# Sequential residue replacements in a 63-residue minibinder to a tail fiber protein

The target is a tail fiber protein, of which the sequence shown may be a single domain.

Target sequence: MAQHSSLTGSDLHEPKGASTASSGEVYVADGAGSGSWQNPLGTVSNLNSYDLNGLIDDVSTTGSSVYFRVARNSVLTNVFLVLSGALSGSDSELSLYRDGILLGQSISLPVAGSGDGVKLTKNLSPTYTFTEGQVLKIETNGASTNAVKAFLTCKFTAG

Starting minibinder: SIKIKKYKKGKYDVIEFEFEDGDYTDEEEDYLYDVAEEIAGEEADEAMYDEDKGKVYVFFKRN

Backbone model:
Amino acid sequence: MAQHSSLTGSDLHEPKGASTASSGEVYVADGAGSGSWQNPLGTVSNLNSYDLNGLIDDVSTTGSSVYFRVARNSVLTNVFLVLSGALSGSDSELSLYRDGILLGQSISLPVAGSGDGVKLTKNLSPTYTFTEGQVLKIETNGASTNAVKAFLTCKFTAG
Amino acid sequence: SIKIKKYKKGKYDVIEFEFEDGDYTDEEEDYLYDVAEEIAGEEADEAMYDEDKGKVYVFFKRN
């Protein structure tokens, strides 16, 4: 058995397969006693999800809005919100803008079923790609009555 | 037990679930979302969850 002091670079221990891994890969266990080097952005997607949180102070005020400056290249996939009260009158609608350009999907805020603590989920299909520094704006058309807040969580996947 | 209603509202077809007890869990929210998609045969556009009234609304964009 060679003494450790006689080992050179090729005799040094390194993780399984590291010499062939691409820069930035991580070793991901397969659950069967082995694994592989993988790009964490593509395979371990939960590591790349993040949220931007905001508030529309009054969904009944036309043009009431919130802005988010996106700090990383990312894809907006979902918008979640919680209402602070019951809406009345007509349903309000939240428009989404990317750098001032109206996107093709909106979020309906129905009067029916609304109330304090009511949760709403919008799953965007298609999703929207943002590049670093672009601005998401979410804006109500103010069609409903009652001063109700919308507490927003915008889910992004980086990449 | 759960009551199910189907109706149109504006630009949506709606599947509404109401718990007779007025009470449900987060697991039931996810389950009913999936059930609604199975009933409709398509992906849902939005959902609303009103725990106080025991209601789940799932919205499908149609017509």

Every structure and every effect on binding described here was computed, and none was measured.

1. Mutant 1 combines two neighbouring replacements in binder strand 3, E46Q and A47T. It ranks far better than the starting design and becomes the incumbent. Gln46 keeps what Glu46 had: a side-chain hydrogen bond to the backbone of target Ser108 and packing on Ser108, Leu120 and Lys122. Thr47 keeps the backbone pairing with target Thr121. Nearby, binder Ala44 and Asp45 gain backbone hydrogen bonds to target Asn123, while binder Asp26 loses its salt bridge to target Lys119. A neutral amide may suit the Ser108 site better than a carboxylate, but the two replacements are not separated here.

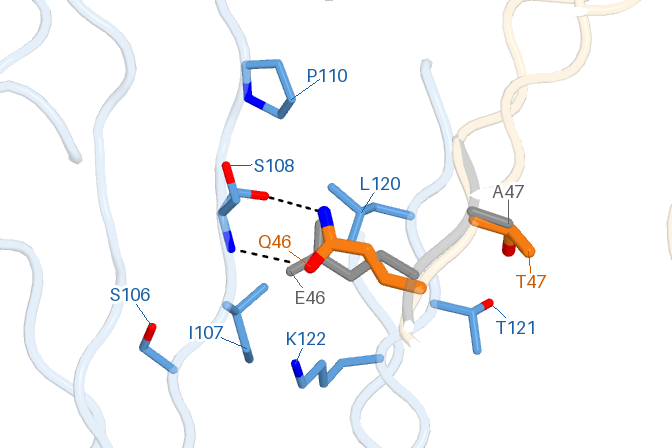
Close-up of E46Q and A47T near target residues Ser106, Ile107, Ser108, Pro110, Leu120, Thr121 and Lys122, with the old side chains gray, the new ones orange and the target's residues blue. Each close-up shows one of several predicted models, with close polar atoms joined by dashes; the description keeps to bonds found in a majority of the models.

2. Mutant 2 carries D45P, also in strand 3. The replacement is predicted to destabilize the complex severely, and the incumbent stays. Asp45 packs on target Lys122, forms a salt bridge with it, and pairs backbone to backbone with target Asn123. With Pro45 the model settles on no reliable placement, so no new contacts can be read. Proline has neither a charge for Lys122 nor a backbone N-H, which probably costs both kinds of contact.

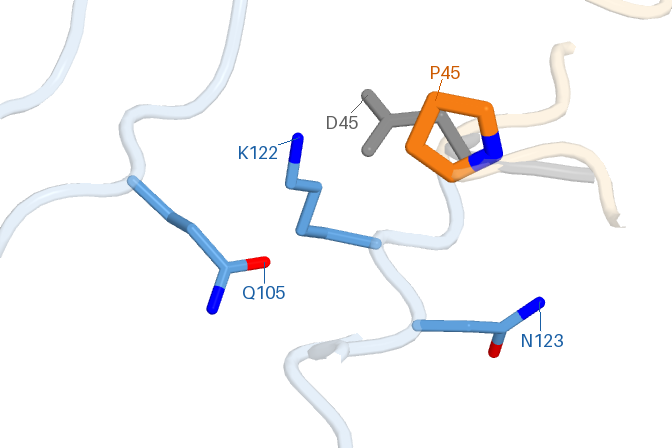
Close-up of D45P with target residues Gln105, Lys122 and Asn123.

3. Mutant 3 carries A44H, in the loop leading into strand 3. It ranks worse than the incumbent, which is retained. Ala44 offers only its backbone, hydrogen-bonded to target Asn123. His44 still hydrogen-bonds Asn123, yet contacts elsewhere disappear: the salt bridges from binder Glu29 and Glu51 to target Lys119, and the hydrogen bond from binder Tyr33 to Asn123. The larger imidazole may disturb how the binder sits along this edge.

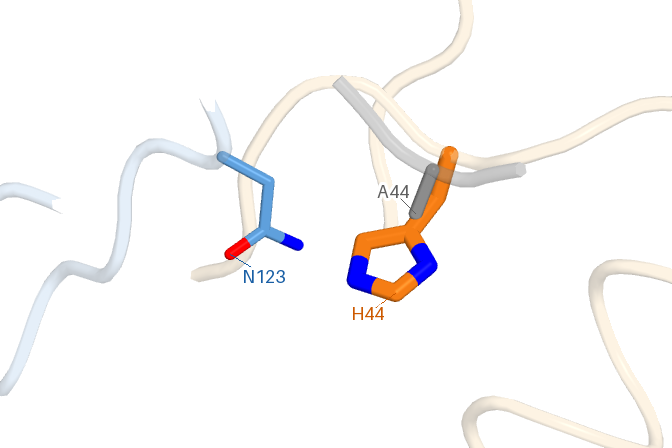
Close-up of A44H with target residue Asn123.

4. Mutant 4 pairs Q46D with D50E, both in strand 3. Together they are predicted to destabilize the complex strongly, and the incumbent is unchanged. Before the change, Gln46 bonds to the backbone of target Ser108 and packs on Ser108, Leu120 and Lys122, while Asp50 packs on target Val118. Neither new side chain is placed reliably. Asp46 is shorter than glutamine and charged, so it may fail to replace those contacts, although the share owed to D50E cannot be told.

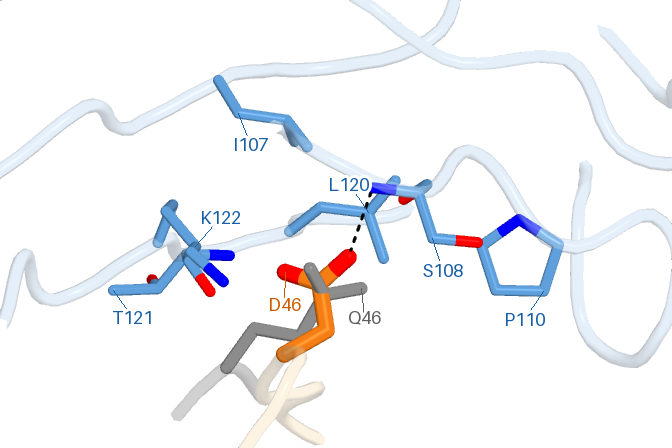
Close-up of Q46D with target residues Ile107, Ser108, Pro110, Leu120, Thr121 and Lys122.

5. Mutant 5 carries K9E, in strand 1. It ranks far worse, so the incumbent carries on. Lys9 forms a salt bridge with target Asp91. Glu9 reverses the charge and leaves two acidic groups near each other. Repulsion in place of attraction is the likely reason for the loss.

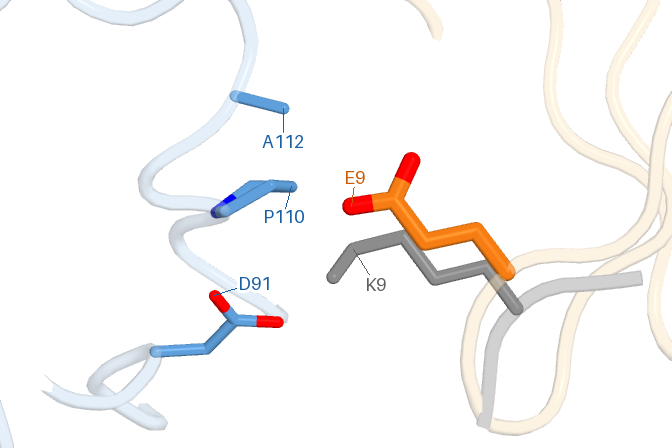
Close-up of K9E with target residues Asp91, Pro110 and Ala112.

6. Mutant 6 carries D50N, in strand 3. The replacement is predicted to stabilize the complex and is carried forward as the new incumbent. Asp50 packs on target Val118 and makes no polar contact. Asn50 keeps that packing and adds a side-chain hydrogen bond to the backbone of target Gly113. The added bond, made by a neutral amide of nearly the same size, plausibly accounts for the gain.

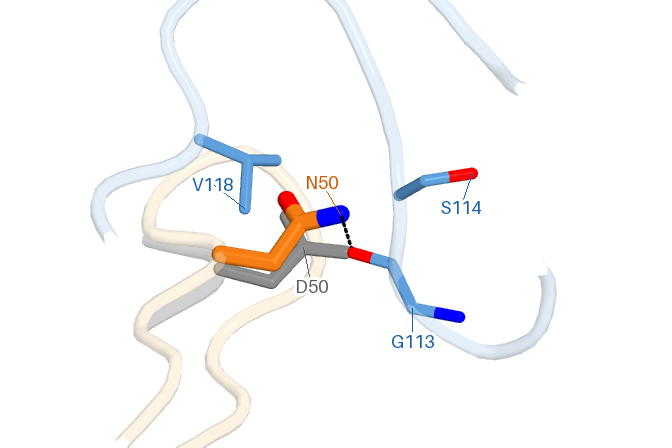
Close-up of D50N with target residues Gly113, Ser114 and Val118.

7. Mutant 7 carries F59Y, in strand 4. It ranks level with the incumbent, which is kept. Phe59 packs on target Pro110, and Tyr59 does the same. The aromatic ring seems to be what matters to the proline, with the extra hydroxyl finding no partner of its own.

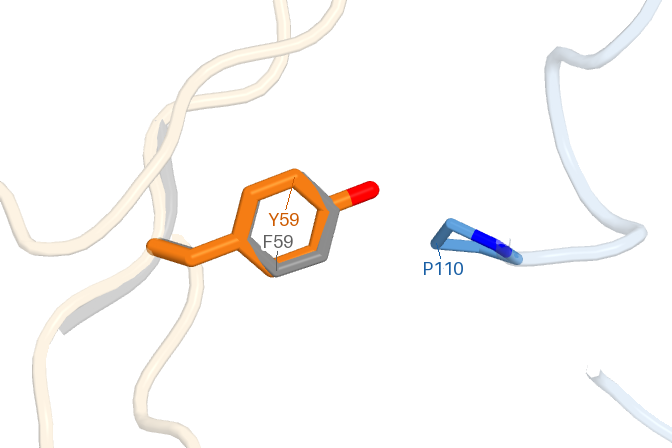
Close-up of F59Y with target residue Pro110.

8. Mutant 8 joins E29D in helix 1 to N50F in strand 3. The pair is predicted to destabilize the complex by a wide margin, leaving the incumbent in place. Glu29 forms a salt bridge with target Lys119, and Asn50 bonds to the backbone of target Gly113 while packing on Val118. Neither replacement is modelled in a dependable position. Phenylalanine cannot make the side-chain hydrogen bond that asparagine makes, and aspartate reaches less far than glutamate, but the damage cannot be divided between them.

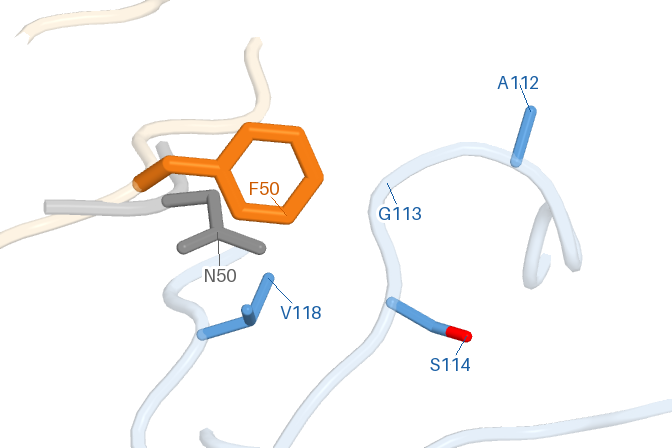
Close-up of N50F with target residues Ala112, Gly113, Ser114 and Val118.

9. Mutant 9 carries N63Q, at the binder's last residue. It ranks about the same, and the incumbent remains. Asn63 has no lasting contact with the target, nor does Gln63. A polar residue exchanged for its slightly longer relative, away from the interface, would be expected to change little.

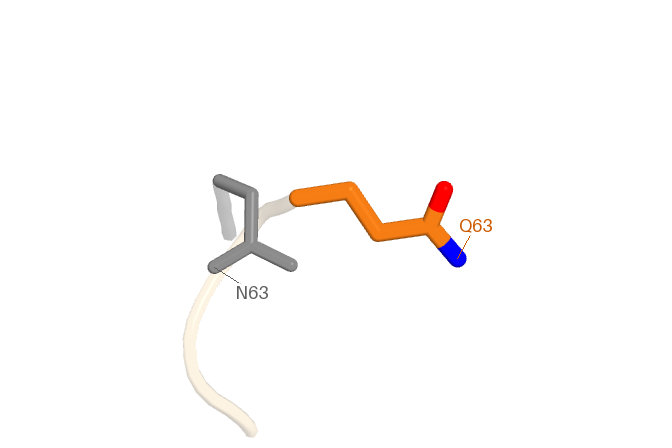
Close-up of N63Q, with no target residue close enough to be drawn.

10. Mutant 10 combines Y12R in strand 2 with D45E in strand 3. It ranks worse than the incumbent, which is not replaced. Tyr12 packs on target Ser108. Arg12 instead forms a salt bridge with target Glu93 and a hydrogen bond to the backbone of Ser106, but it also lies near the like-charged target Lys122. Binder Lys11 loses its own contacts with Glu93 and Ser106. Glu45 keeps the salt bridge to Lys122 and the backbone pairing with Asn123, without the packing. Arginine thus seems to take over Lys11's role more than add to it, though D45E may contribute to the loss.

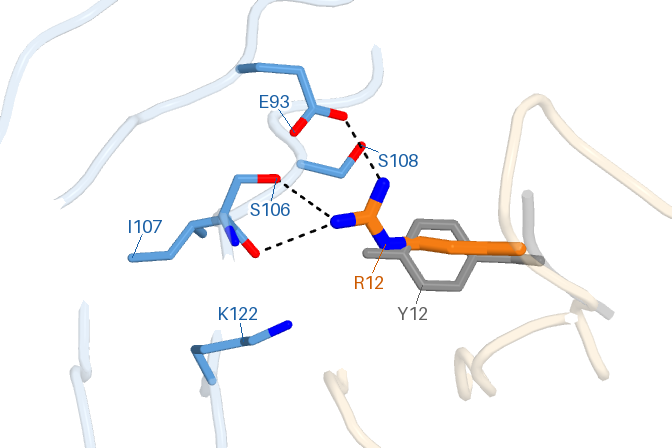
Close-up of Y12R with target residues Glu93, Ser106, Ile107, Ser108 and Lys122.

11. Mutant 11 carries Q46G, in strand 3. The replacement is predicted to destabilize the complex heavily, and the incumbent stands. Gln46 bonds to the backbone of target Ser108 and packs on Ser108 and Leu120. Gly46 makes only slight contact with target Thr121, Lys122 and Asn123. Binder Thr47 gains a hydrogen bond to Thr121, while Glu29 loses its salt bridge to Lys119 and Phe59 its packing on Pro110. Having no side chain, glycine probably leaves the glutamine's place empty.

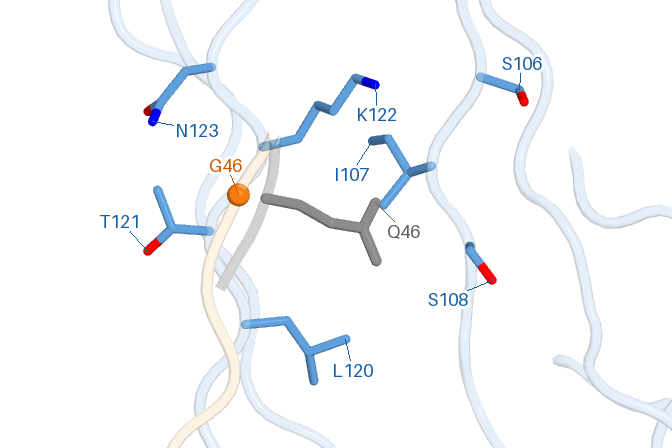
Close-up of Q46G with target residues Ser106, Ile107, Ser108, Leu120, Thr121, Lys122 and Asn123.

12. Mutant 12 unites D45K and N50Y, both in strand 3. It ranks far worse, and the incumbent is retained. Asp45 has its salt bridge and packing with target Lys122 and its backbone pairing with Asn123; Asn50 has its bond to the backbone of Gly113 and its packing on Val118. The model gives neither new residue a trustworthy position. Lysine would bring a positive charge towards Lys122, a probable penalty, but N50Y may be equally to blame.

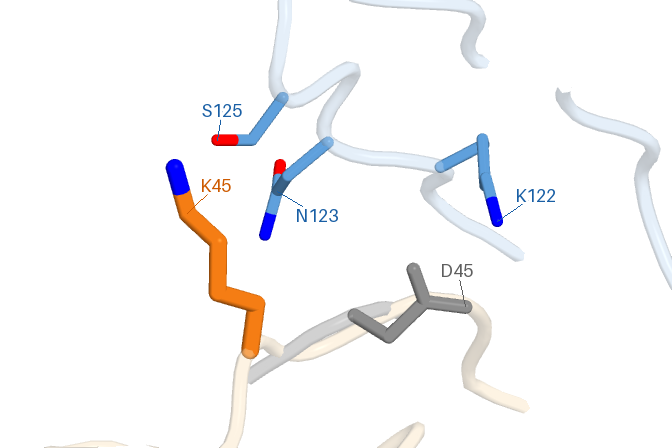
Close-up of D45K, with the variant laid onto the earlier design's pose, and target residues Lys122, Asn123 and Ser125.

13. Mutant 13 carries Q46N, in strand 3. It is predicted to destabilize the complex greatly, so the incumbent does not change. Gln46 holds the backbone of target Ser108 and packs on Ser108 and Leu120, whereas Asn46 is not placed with any certainty. Both side chains end in the same neutral amide, and asparagine is one carbon shorter. Length, not only polarity, therefore appears to matter here.

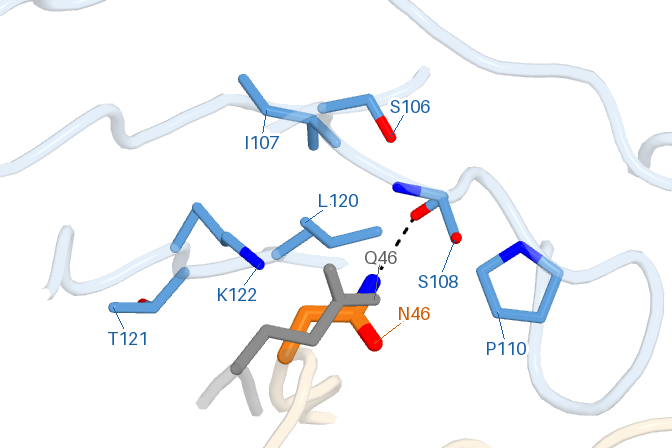
Close-up of Q46N with target residues Ser106, Ile107, Ser108, Pro110, Leu120, Thr121 and Lys122.

14. Mutant 14 carries K61R, in strand 4. The predicted ranking barely moves, and the incumbent is kept. Lys61 makes only marginal contact with target Gln105. Arg61 sits near target Lys122, a like charge that might be expected to hurt. Because the positive charge was already there, the exchange may alter little overall.

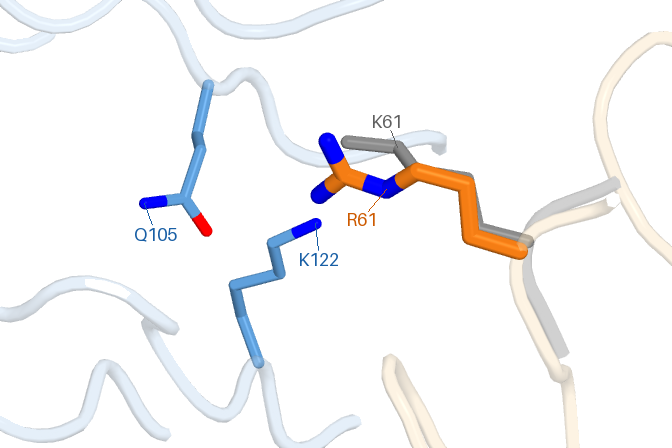
Close-up of K61R with target residues Gln105 and Lys122.

15. Mutant 15 combines K11Q, in a loop, with D45S in strand 3. It ranks on a par with the incumbent, which is not displaced. Lys11 forms a salt bridge with target Glu93 and a hydrogen bond to Ser106; Gln11 has no lasting contact. Ser45 gives up the salt bridge to target Lys122 but hydrogen-bonds it, and keeps the backbone pairing with Asn123. Binder Tyr12 trades its packing on Ser108 for a hydrogen bond to Lys122. These new polar contacts may offset the lost charge pairs.

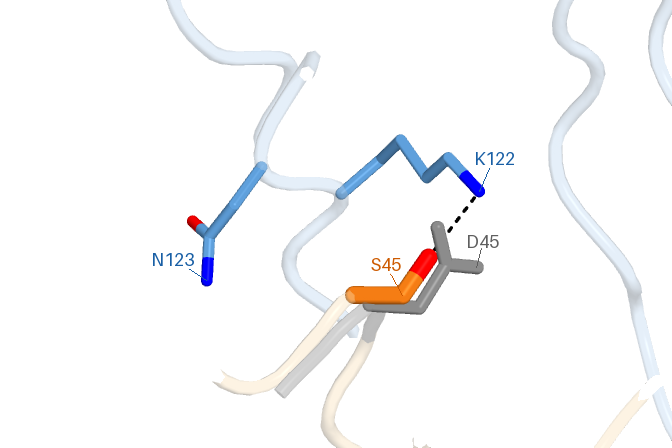
Close-up of D45S with target residues Lys122 and Asn123.

16. Mutant 16 brings together A44I, in the loop before strand 3, and F59I in strand 4. It is predicted to destabilize the complex, and the incumbent remains. Ile44 preserves the backbone hydrogen bond to target Asn123, but Ile59 no longer holds target Pro110 as Phe59 did. Binder Gln46 gains packing on Ile107 and Lys61 a hydrogen bond to Gln105. Lost are Lys11's bond to Ser106, Glu29's salt bridge to Lys119 and Tyr33's bond to Asn123. Without its aromatic ring, position 59 may grip the proline poorly, though A44I could share the fault.

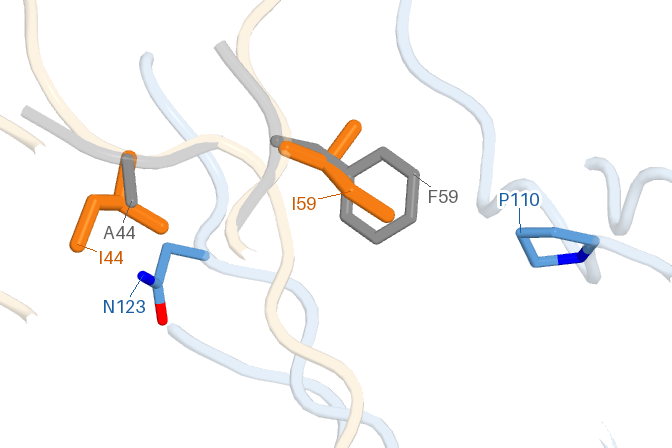
Close-up of A44I and F59I with target residues Pro110 and Asn123.

17. Mutant 17 carries Y57F, in strand 4. It ranks much the same as the incumbent, which stays. Tyr57 packs on target Gly113, and Phe57 does so too. The hydroxyl appears dispensable while the ring is present.

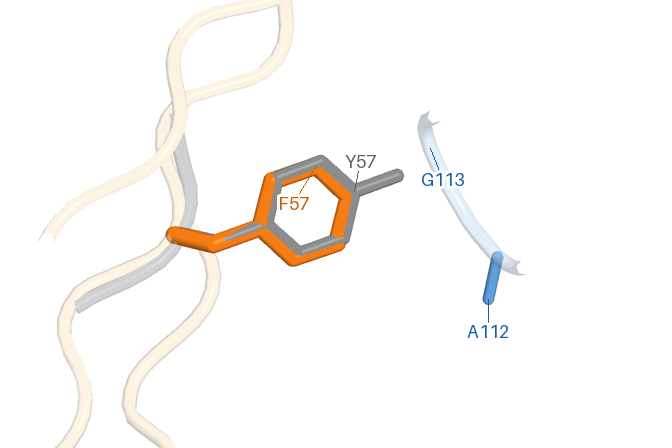
Close-up of Y57F with target residues Ala112 and Gly113.

18. Mutant 18 pairs Y12F in strand 2 with Y49E in strand 3. No clear change in ranking is predicted, and the incumbent holds. Phe12 packs on target Ser108 as Tyr12 does. Glu49 keeps the backbone pairing and packing with target Lys119 and adds a salt bridge to it. Meanwhile binder Glu29 loses its own salt bridge to Lys119, and Tyr33 its hydrogen bond to Asn123. One acidic partner for Lys119 seems to be exchanged for another, with little net effect.

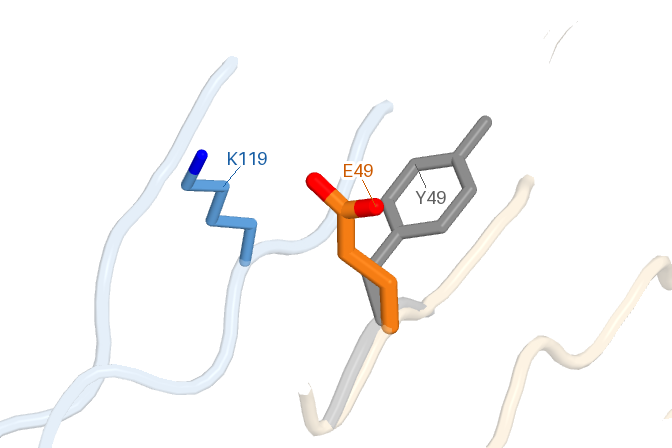
Close-up of Y49E with target residue Lys119.

19. Mutant 19 combines Q46S and T47A, in strand 3. It ranks far worse than the incumbent, which is unchanged. Ser46 loses the bond to the backbone of target Ser108 and the packing on Ser108 and Leu120, and packs on Lys122 instead. Ala47 retains the backbone pairing with Thr121. Binder Asp26 and Glu43 gain contacts with Lys119 and Ser125, but Ala44 and Asp45 lose their backbone bonds to Asn123. Serine is probably too short to stand in for glutamine, although T47A may add to the loss.

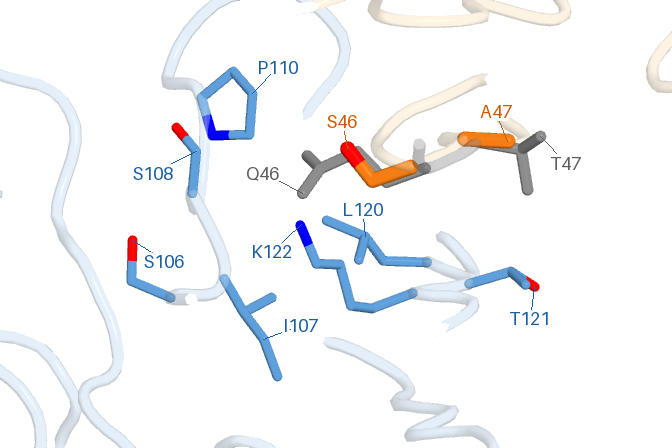
Close-up of Q46S and T47A with target residues Ser106, Ile107, Ser108, Pro110, Leu120, Thr121 and Lys122.

The best-ranked design is therefore mutant 6, which differs from the start by E46Q, A47T and D50N and is predicted to rank far better than it.

Final minibinder: SIKIKKYKKGKYDVIEFEFEDGDYTDEEEDYLYDVAEEIAGEEADQTMYNEDKGKVYVFFKRN

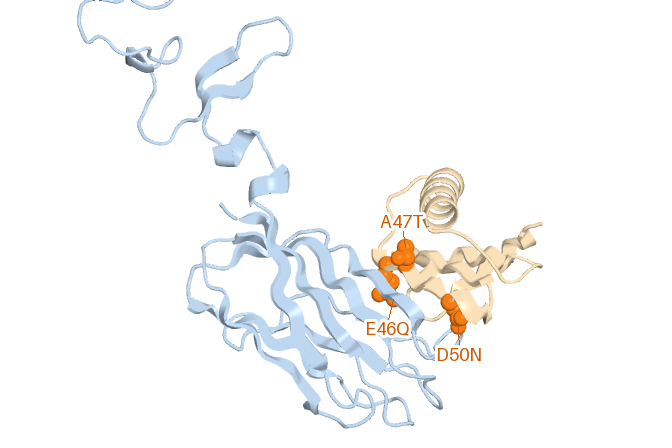
The whole final complex, with the target pale blue, the binder pale orange and the side chains that differ from the start shown as orange spheres.

**What this target wants from a binder**

The predictions favor a binder whose strand 3 pairs with target residues 119 to 123 and whose side chains match the charges around them. Position 46 is the most demanding: glutamine is preferred, and asparagine or glycine alone is heavily penalized. Aspartate and serine also fail there, each alongside a second replacement. Position 50 favors asparagine, which reaches the backbone of Gly113 while covering Val118; the bulky aromatics fare badly, but only in combinations.

Position 45 needs a residue that keeps the backbone pairing with Asn123 and suits Lys122. Aspartate does both, serine appears tolerable, and proline is to be avoided. Lysine is a doubtful choice, tested only together with N50Y. Position 9 calls for a positive charge facing Asp91, never an acid. Position 44 is best left small, since histidine ranks worse and isoleucine does so in company.

Positions 57 and 59 want an aromatic ring against Gly113 and Pro110, with or without a hydroxyl. Position 12 also seems to accept either phenylalanine or tyrosine, while arginine is less promising. Lys119 welcomes acidic partners, which may be interchangeable. Positions 61 and 63 tolerate the conservative exchanges tried and offer little to gain. Threonine at 47 belongs to the best design, but its own contribution remains unresolved.